# Study Guide: Binding a STAS/SEC14 Domain-Containing Protein

The target is a STAS/SEC14 domain-containing protein from Tepidibacillus, and the binder is a small designed protein of 90 residues.

Target sequence: MEHPIIAYPSENRIEWSYRREDSVMLLLELIEKNLLLLQGKPFVFLVDIRLIRYILPDDKKIIFQLIHQIKSHGLVGLAYLVDFRNYIRMQTLISLNQLPFKEVVFKREDEARKYLNDLITDSLKKCIL

Starting design: DEDDDEEYDEEDLLDMFRDFLDISDDAIDNPDNVSKKQRKVAREVKKKLKEYLKEFINNSEKNEEYIKVILKKVTKLMKKFIKVFRKEKE

Here is the predicted structure of the unmutated complex.
């Protein structure tokens, strides 16, 4: 029994392990709870969809619904972690998004986390300066 | 080639065609957030995707090398799409 949405407050990051069997109502509840742990601070979001071989319309709907829910709560960047079959597919899908921050797709989780850590570090420096 | 362990099969490529055609249609049919240039590119991409799909379906010998050739063509085409649509993010 794993929690699909986990906050890492010391790194200003929330991670979502996407699974089709998760209830949307549960996901919305969990995202609200995890946002509280960040105390309104700027944060980055990692969406791990590596378990999905083919992204279906319902997958897109759920994923972007959660992003829409959190985008106004201090979200400064997104990374998607995908199976190689979805690398160009996901880049194409997100190219249509109208978000005020960059979205990047990765195949390797260490690269995704490094990108997000660098991004939030740079964002926090701008807030201080 | 030998460093390319990420192997697509026929079903993967057909799924990509379906998804990319749907995405192109969404861009064409959603004029509120799509510039005239972006819609033109989406129509061109849709047309070429249909041509590549027809070529793929009509080929009786779909070995690994042929799938890689079509995949490269589709990927190059979708990178053009991505480049045009990412520029409109401000």
């Amino acid at each position: 029994m794993e929690h699909p949405i986990i906050a890492y407050p010391s790194e200003n990051r929330i991670e979502w392990s996407y699974r089709r069997e998760d209830s949307v109502m549960l996901l919305l509840e969990l995202i609200e709870k995890n946002l509280l742990l960040l105390q309104g601070k700027p944060f980055v979001f990692l969406v791990d969809i590596r378990l999905i071989r083919y992204i279906l319309p319902d997958d897109k709907k759920i994923i972007f619904q959660l992003i829409h829910q959190i985008k106004s709560h201090g979200l400064v960047g997104l990374a998607y972690l995908v199976d190689f079959r979805n690398y160009i597919r996901m880049q194409t899908l997100i190219s249509l998004n109208q978000l005020p921050f960059k979205e990047v797709v990765f195949k390797r989780e260490d690269e995704a986390r490094k990108y997000l850590n660098d991004l939030i570090t740079d964002s926090l420096k701008k807030c201080i300066l | 080639d030998e460093d390319d362990d990420e192997e697509y099969d026929e079903e993967d490529l057909l799924d990509m065609f379906r998804d990319f055609l749907d995405i192109s249609d969404d861009a064409i049919d959603n004029p509120d957030n799509v510039s005239k240039k972006q819609r033109k590119v989406a129509r061109e991409v849709k047309k070429k995707l249909k041509e590549y799909l027809k070529e793929f379906i009509n080929n009786s010998e779909k070995n690994e090398e042929y799938i890689k050739v079509i995949l490269k063509k589709v990927t190059k085409l979708m990178k053009k799409f991505i480049k045009v649509f990412r520029k409109e993010k401000e």

The structures and outcomes described here are all computed by a structure prediction model; no assay has measured any of them.

## The C-terminal loop and the start of helix 1

**Step 1.** Lys89 lies in the loop at the binder's C-terminal end. What does the mutation K89R do to the starting design?

Result: K89R is predicted to leave binding about unchanged, so the starting design stays the best so far. The binder's Lys89 hydrogen-bonds to the backbone of the target's Ile94 and packs against Ser95. Arg89 holds neither contact steadily, while the binder's Glu11 gains packing on the target's Tyr54. Both side chains are positively charged, and the lost contacts probably matter little to the prediction.

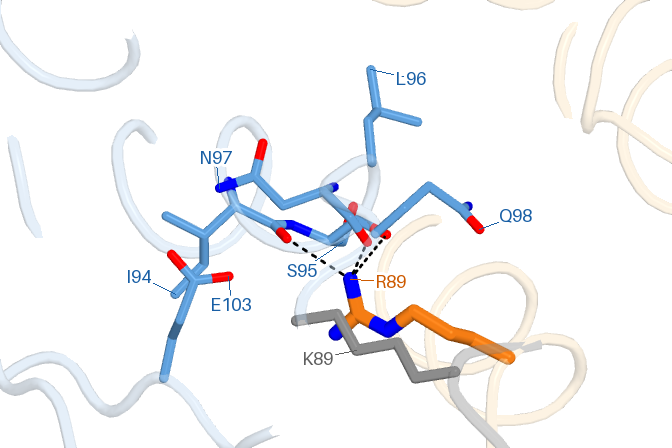
Close-up of K89R, with the old side chain in gray, the new one in orange and the target's Ile94, Ser95, Leu96, Asn97, Gln98 and Glu103 in blue. Each close-up shows one of several predicted models, with close polar atoms joined by dashes; some don't hold up in repeat predictions, and the text doesn't count them.

**Step 2.** Asp12 sits at the start of helix 1. How does the mutation D12S compare with the starting design?

Result: D12S is predicted to diminish binding greatly, and it is not kept. Asp12 forms salt bridges with the target's Arg53 and Arg85, packs on Arg85, and makes a hydrogen bond from its own backbone to Arg89. With Ser12 the model cannot place the binder reliably, so there are no new contacts to read. A likely reason is charge: serine is neutral and cannot form a salt bridge with either arginine.

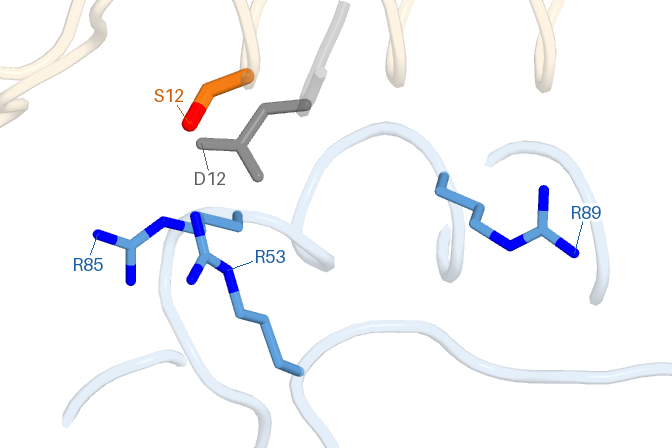
Close-up of D12S, with the target's Arg53, Arg85 and Arg89 drawn.

## Around the target's Leu96

**Step 3.** Val34 is in the loop that follows helix 1. What happens to the starting design with the mutation V34F?

Result: V34F is predicted to boost binding, and it becomes the best design so far. Val34 has no steady contact with the target, whereas Phe34 packs on the target's Leu96. The larger aromatic side chain probably helps by adding nonpolar contact with a nonpolar residue.

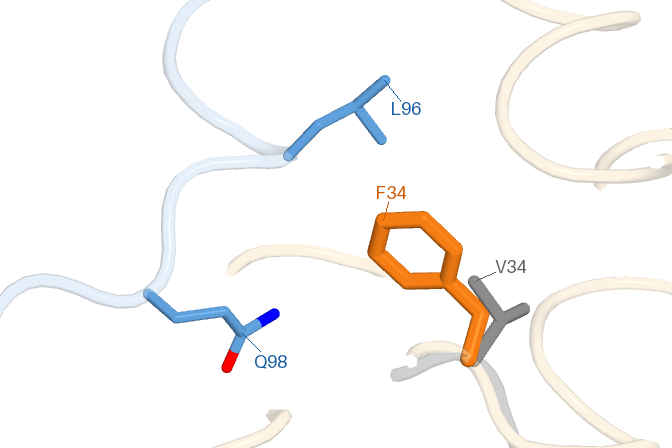
Close-up of V34F, with the target's Leu96 and Gln98 drawn.

**Step 4.** Asp26 is near the end of helix 1. With Phe34 now in place, what does the mutation D26E do?

Result: Binding is predicted to stay about the same with D26E, and the design carrying V34F remains the best so far. Asp26 only just reaches the target's Leu96, while the longer Glu26 packs on it. Elsewhere, the backbone of the binder's Asn33 gains a hydrogen bond to the target's Gln98, but the binder's Thr75 loses its packing on Ile88. These small gains and losses may offset each other; the negative charge is the same in both versions.

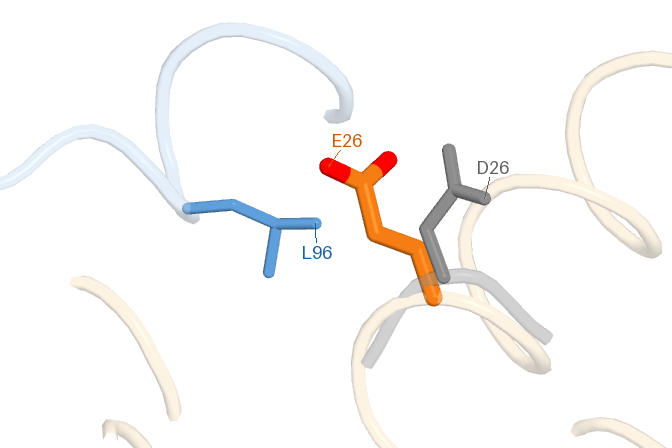
Close-up of D26E, with the target's Leu96 drawn.

**Step 5.** Phe85 is on helix 3. How does the best design so far respond to the mutation F85E?

Result: F85E is predicted to diminish binding by a large margin, and Phe85 stays. In the best design so far, Phe85 packs on the target's Ser95 and Leu96. No dependable placement is predicted for the Glu85 version, so its contacts cannot be compared. The probable problem is a charged side chain where a nonpolar one had been packing against Leu96.

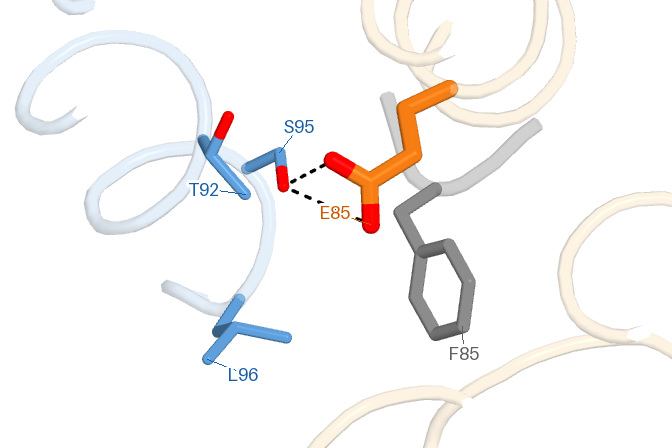
Close-up of F85E, with the target's Thr92, Ser95 and Leu96 drawn.

## The N-terminal loop, with helix 3 and the loop after helix 1

**Step 6.** Glu6 is in the binder's N-terminal loop, and Ile82 is on helix 3. What is the effect of changing both, as E6Y/I82H?

Result: Together, E6Y/I82H is predicted to diminish binding greatly, and neither mutation is carried forward. Tyr6 still packs on the target's Phe84 but loses Glu6's salt bridge with Lys107. His82 keeps the packing on Gln91 and Thr92 and adds a hydrogen bond to Thr92, but no longer packs on Ser95. The binder's Tyr8 also loses its hydrogen bond to the backbone of Phe84. The lost charge pairing at position 6 may contribute, but the step cannot divide the blame between the two mutations.

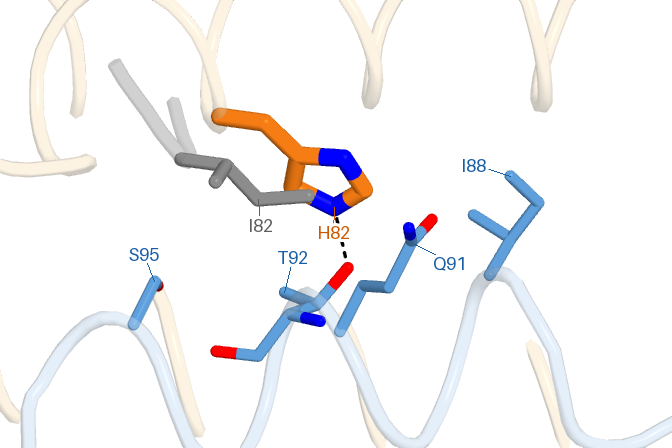
Close-up of I82H, with the target's Ile88, Gln91, Thr92 and Ser95 drawn.

**Step 7.** Asp9 is in the N-terminal loop, and Phe34 is the residue introduced in step 3. What does D9E/F34L do to the best design so far?

Result: The pair D9E/F34L is predicted to diminish binding, though not as severely as the pair in step 6. The best design so far is unchanged. Glu9 forms a salt bridge with the target's Arg53, which Asp9 only just reaches in that design. Leu34, however, has no steady contact, so Phe34's packing on Leu96 is gone. The binder's Ile23 also loses packing on Leu96 and Thr75 loses packing on Ile88, while Asp19 gains packing on Tyr54. The smaller side chain at position 34 is a plausible cause, but it is not tested alone here.

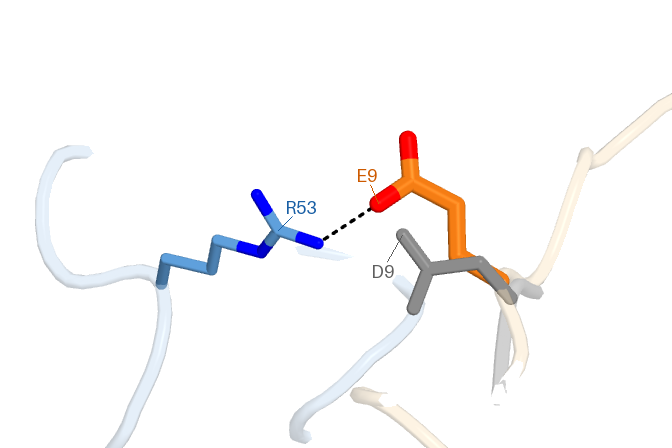
Close-up of D9E, with the target's Arg53 drawn.

**Step 8.** Positions 6 and 85 now change together. How does E6D/F85V compare with the best design so far?

Result: E6D/F85V is predicted to diminish binding greatly, and both original residues stay. Glu6 packs on the target's Phe84 and forms a salt bridge with Lys107; Phe85 packs on Ser95 and Leu96. The model gives no trustworthy placement for the double mutant, so neither new side chain can be judged by its contacts. Both replacements are smaller while keeping the charge or nonpolar character of the original, so lost reach is a possible reason. Which mutation matters more is unknown.

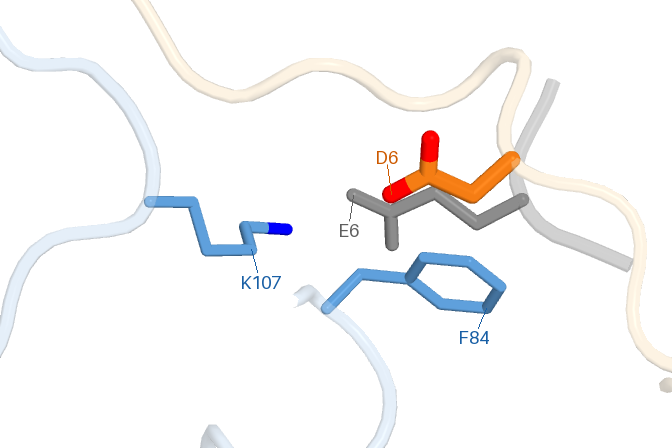
Close-up of E6D, with the target's Phe84 and Lys107 drawn.

**Step 9.** Tyr8 is in the N-terminal loop. What does the mutation Y8D do to the best design so far?

Result: A large loss of binding is predicted for Y8D, which is therefore not kept. The side chain of Tyr8 hydrogen-bonds to the backbone of the target's Phe84 and packs on both Phe84 and Arg85. With Asp8, the predicted position of the binder is too uncertain to interpret. Aspartate is small and has no aromatic ring, so it probably cannot replace that packing, even with a positively charged arginine nearby.

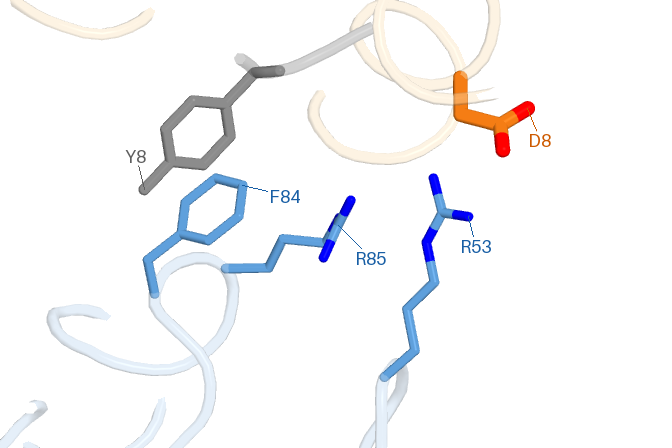
Close-up of Y8D, with the variant laid onto the earlier design's pose and the target's Arg53, Phe84 and Arg85 drawn.

## Helix 1, helix 3 and the far N-terminus

**Step 10.** Ala27 is at the end of helix 1, and Ile82 is on helix 3. What happens with A27M/I82S?

Result: A27M/I82S is predicted to diminish binding strongly, leaving the best design so far as it was. Ala27 makes only marginal contact with the target's Leu96, while Ile82 packs on Gln91, Thr92 and Ser95. The model does not settle on a reliable pose for the double mutant. Serine is smaller and more polar than isoleucine, which may explain part of the loss, but the effect of Met27 cannot be separated from it.

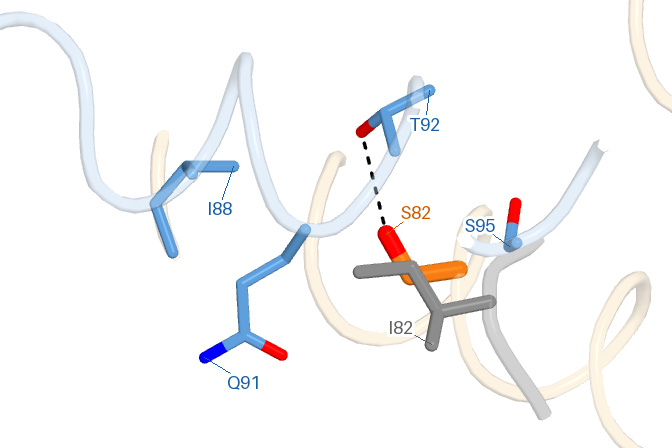
Close-up of I82S, with the target's Ile88, Gln91, Thr92 and Ser95 drawn.

**Step 11.** Asp19 is on helix 1. How does the mutation D19S affect the best design so far?

Result: D19S is predicted to boost binding, and the design with Phe34 and Ser19 becomes the best so far. Asp19 packs on the target's Arg89 and forms a salt bridge with it. Ser19 keeps the packing and makes a hydrogen bond to Arg89 instead. Nearby, the binder's Asp15 gains a salt bridge with Arg89, and Asp12 gains both packing on Tyr54 and a hydrogen bond from its backbone to that residue. Arg89 thus keeps a negatively charged partner, which may be why giving up Asp19's charge is not costly.

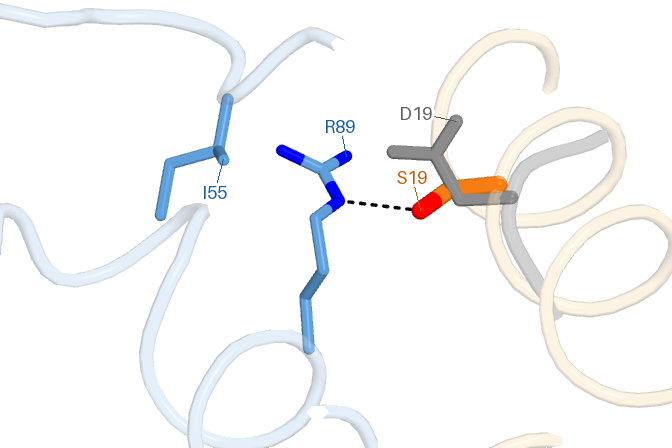
Close-up of D19S, with the target's Ile55 and Arg89 drawn.

**Step 12.** Glu2 is near the very start of the binder. What does the mutation E2R do?

Result: E2R is predicted to make little difference to binding, so the best design so far does not change. Glu2 has no steady contact with the target, and Arg2 comes only marginally close to the target's Lys107. Since both of those residues are positively charged, no attraction is expected between them.

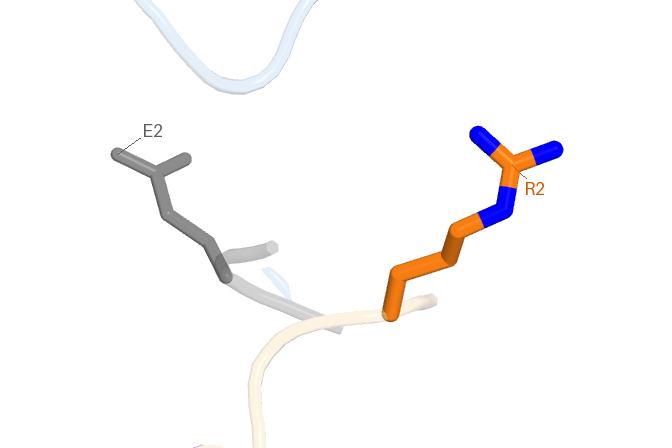
Close-up of E2R, with the old binder laid onto the new pose and no target residue close enough to be drawn.

**Step 13.** Met16 and Phe20 are both on helix 1. What is the effect of M16L/F20L?

Result: Together, M16L/F20L is predicted to boost binding, and both mutations join the best design so far. Leu16 packs on the target's Ile88 and Arg89, where Met16 only just touches Arg89. Leu20 keeps Phe20's packing on Arg89 and Thr92 but gives up its contact with Ile88. The binder's Met78 gains packing on Thr92, and Tyr8 moves its hydrogen bond from the backbone of Phe84 to that of Arg85. All four side chains are nonpolar, so the gain probably reflects a better fit, but the credit belongs to the pair.

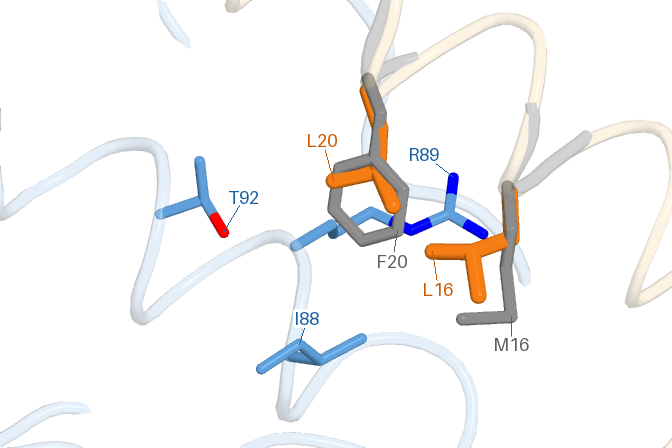
Close-up of F20L and M16L, with the target's Ile88, Arg89 and Thr92 drawn.

## The C-terminal loop and helix 1

**Step 14.** Glu88 is in the loop after helix 3. How does the best design so far take the mutation E88P?

Result: Predicted binding is about the same with E88P, and Glu88 is retained. Neither Glu88 nor Pro88 has a steady contact with the target, which fits the small effect. The one recorded change is elsewhere: the backbone of the binder's Asn33 loses its hydrogen bond to the target's Gln98.

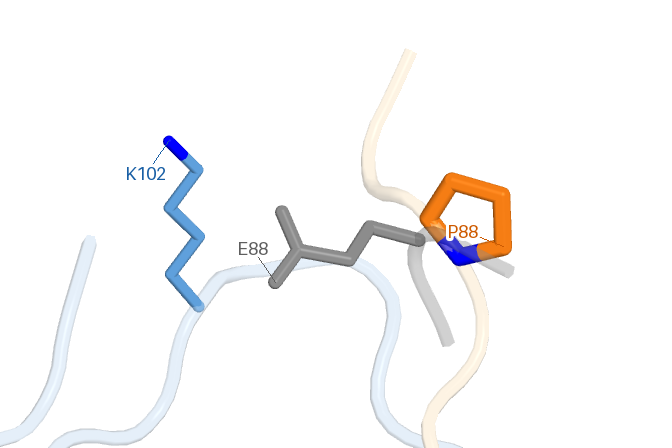
Close-up of E88P, with the target's Lys102 drawn.

**Step 15.** Asp12 returns, now changed along with Asn33 in the loop after helix 1. What does D12V/N33Q do?

Result: D12V/N33Q is predicted to diminish binding, and the best design so far stands. Val12 still packs on the target's Tyr54 and Arg85, but Asp12's salt bridges with Arg53 and Arg85 and its hydrogen bonds to Tyr54 are lost. Gln33 keeps the backbone hydrogen bond to Gln98. The binder's Glu11 loses packing on Tyr54 and Leu20 loses packing on Arg89, although Ser19 gains a hydrogen bond to Arg89. The missing negative charge at position 12 is the likelier cause, but the pairing leaves some doubt.

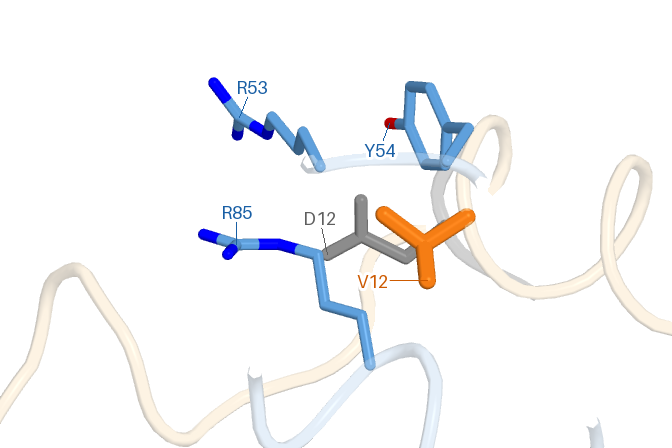
Close-up of D12V, with the target's Arg53, Tyr54 and Arg85 drawn.

**Step 16.** Leu20 on helix 1 dates from step 13. What happens with the mutation L20E?

Result: L20E is predicted to diminish binding by a large margin, so Leu20 remains. Leu20 packs on the target's Arg89 and Thr92. The Glu20 version has no reliable predicted pose. Glutamate could in principle attract Arg89, yet the prediction suggests that this does not make up for losing a nonpolar side chain here.

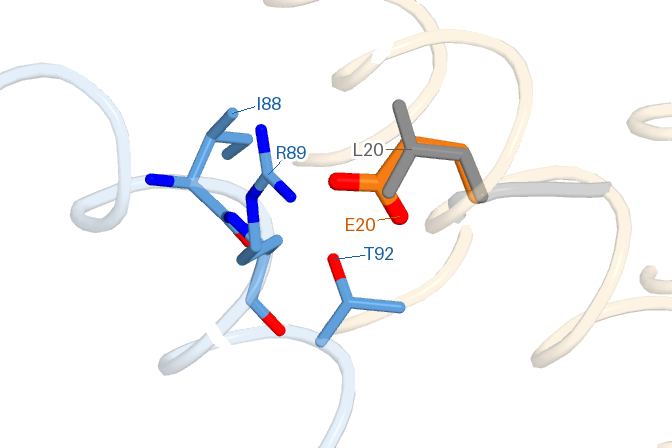
Close-up of L20E, with the variant laid onto the earlier design's pose and the target's Ile88, Arg89 and Thr92 drawn.

**Step 17.** Asp12 changes once more, this time alone. How does D12P compare with the best design so far?

Result: D12P is predicted to diminish binding greatly, and Asp12 is kept. Pro12 retains only the packing on the target's Tyr54, losing the salt bridges with Arg53 and Arg85 and the hydrogen bonds to Tyr54. The neighboring loop suffers too: Glu6 loses its contacts with Phe84 and Lys107, and Tyr8 its hydrogen bond to the backbone of Arg85. As with serine, the loss of negative charge is a likely reason.

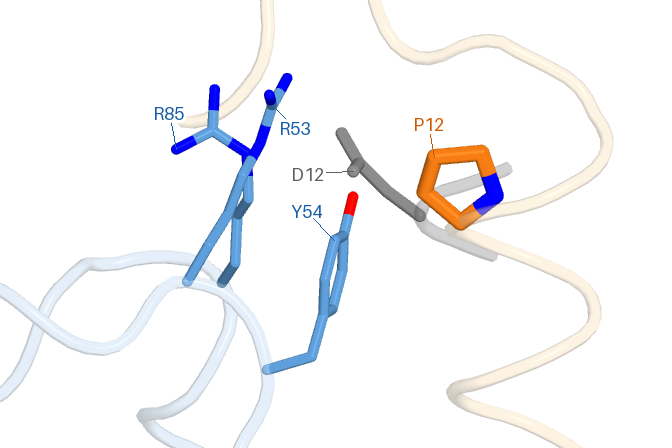
Close-up of D12P, with the target's Arg53, Tyr54 and Arg85 drawn.

## The final design

The overall best is the starting design with V34F, D19S and M16L/F20L. Its binding is predicted to be far stronger than that of the starting design.

Final design: DEDDDEEYDEEDLLDLFRSLLDISDDAIDNPDNFSKKQRKVAREVKKKLKEYLKEFINNSEKNEEYIKVILKKVTKLMKKFIKVFRKEKE

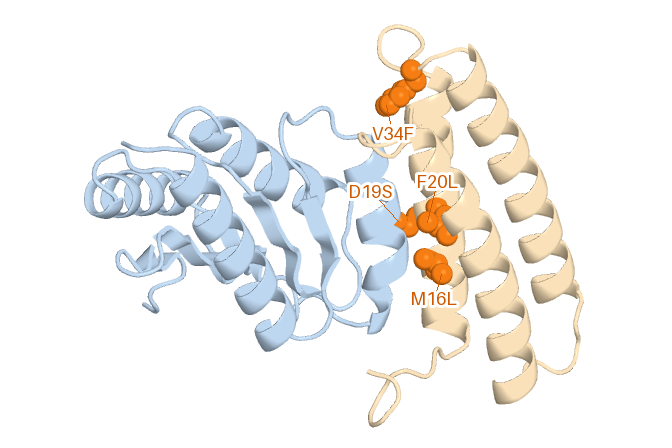
The whole final complex, with the target in pale blue, the binder in pale orange and the side chains that differ from the start shown as orange spheres.

## What this target wants from a binder

The predictions favor a negative charge at position 12, facing the target's Arg53 and Arg85. Serine and proline each fail there alone, and valine loses as part of a pair. They also favor tyrosine over aspartate at position 8, beside Phe84 and Arg85.

Along the target's helix from Ile88 to Leu96, nonpolar side chains suit best. Phe85 should not become glutamate, and valine there is doubtful, having been tried only in a pair. Position 20 accepts phenylalanine or leucine but not glutamate. Leucine at position 16 looks useful, though it was tested only alongside Leu20. Phe34 is favored over valine, and probably over leucine. Ile82 is best left alone: histidine and serine both appear in losing pairs, so the evidence is suggestive only.

More negative charge is not always better. Near Arg89, serine is favored over aspartate at position 19, with Asp15 able to supply the charge. Glu6 pairs with Lys107 and is worth keeping, although its replacements were never tested alone.

Positions 2, 26, 88 and 89 tolerate the single mutations tried, so they offer little to gain from those changes. The separate effects of mutations at positions 9, 27 and 33 remain open.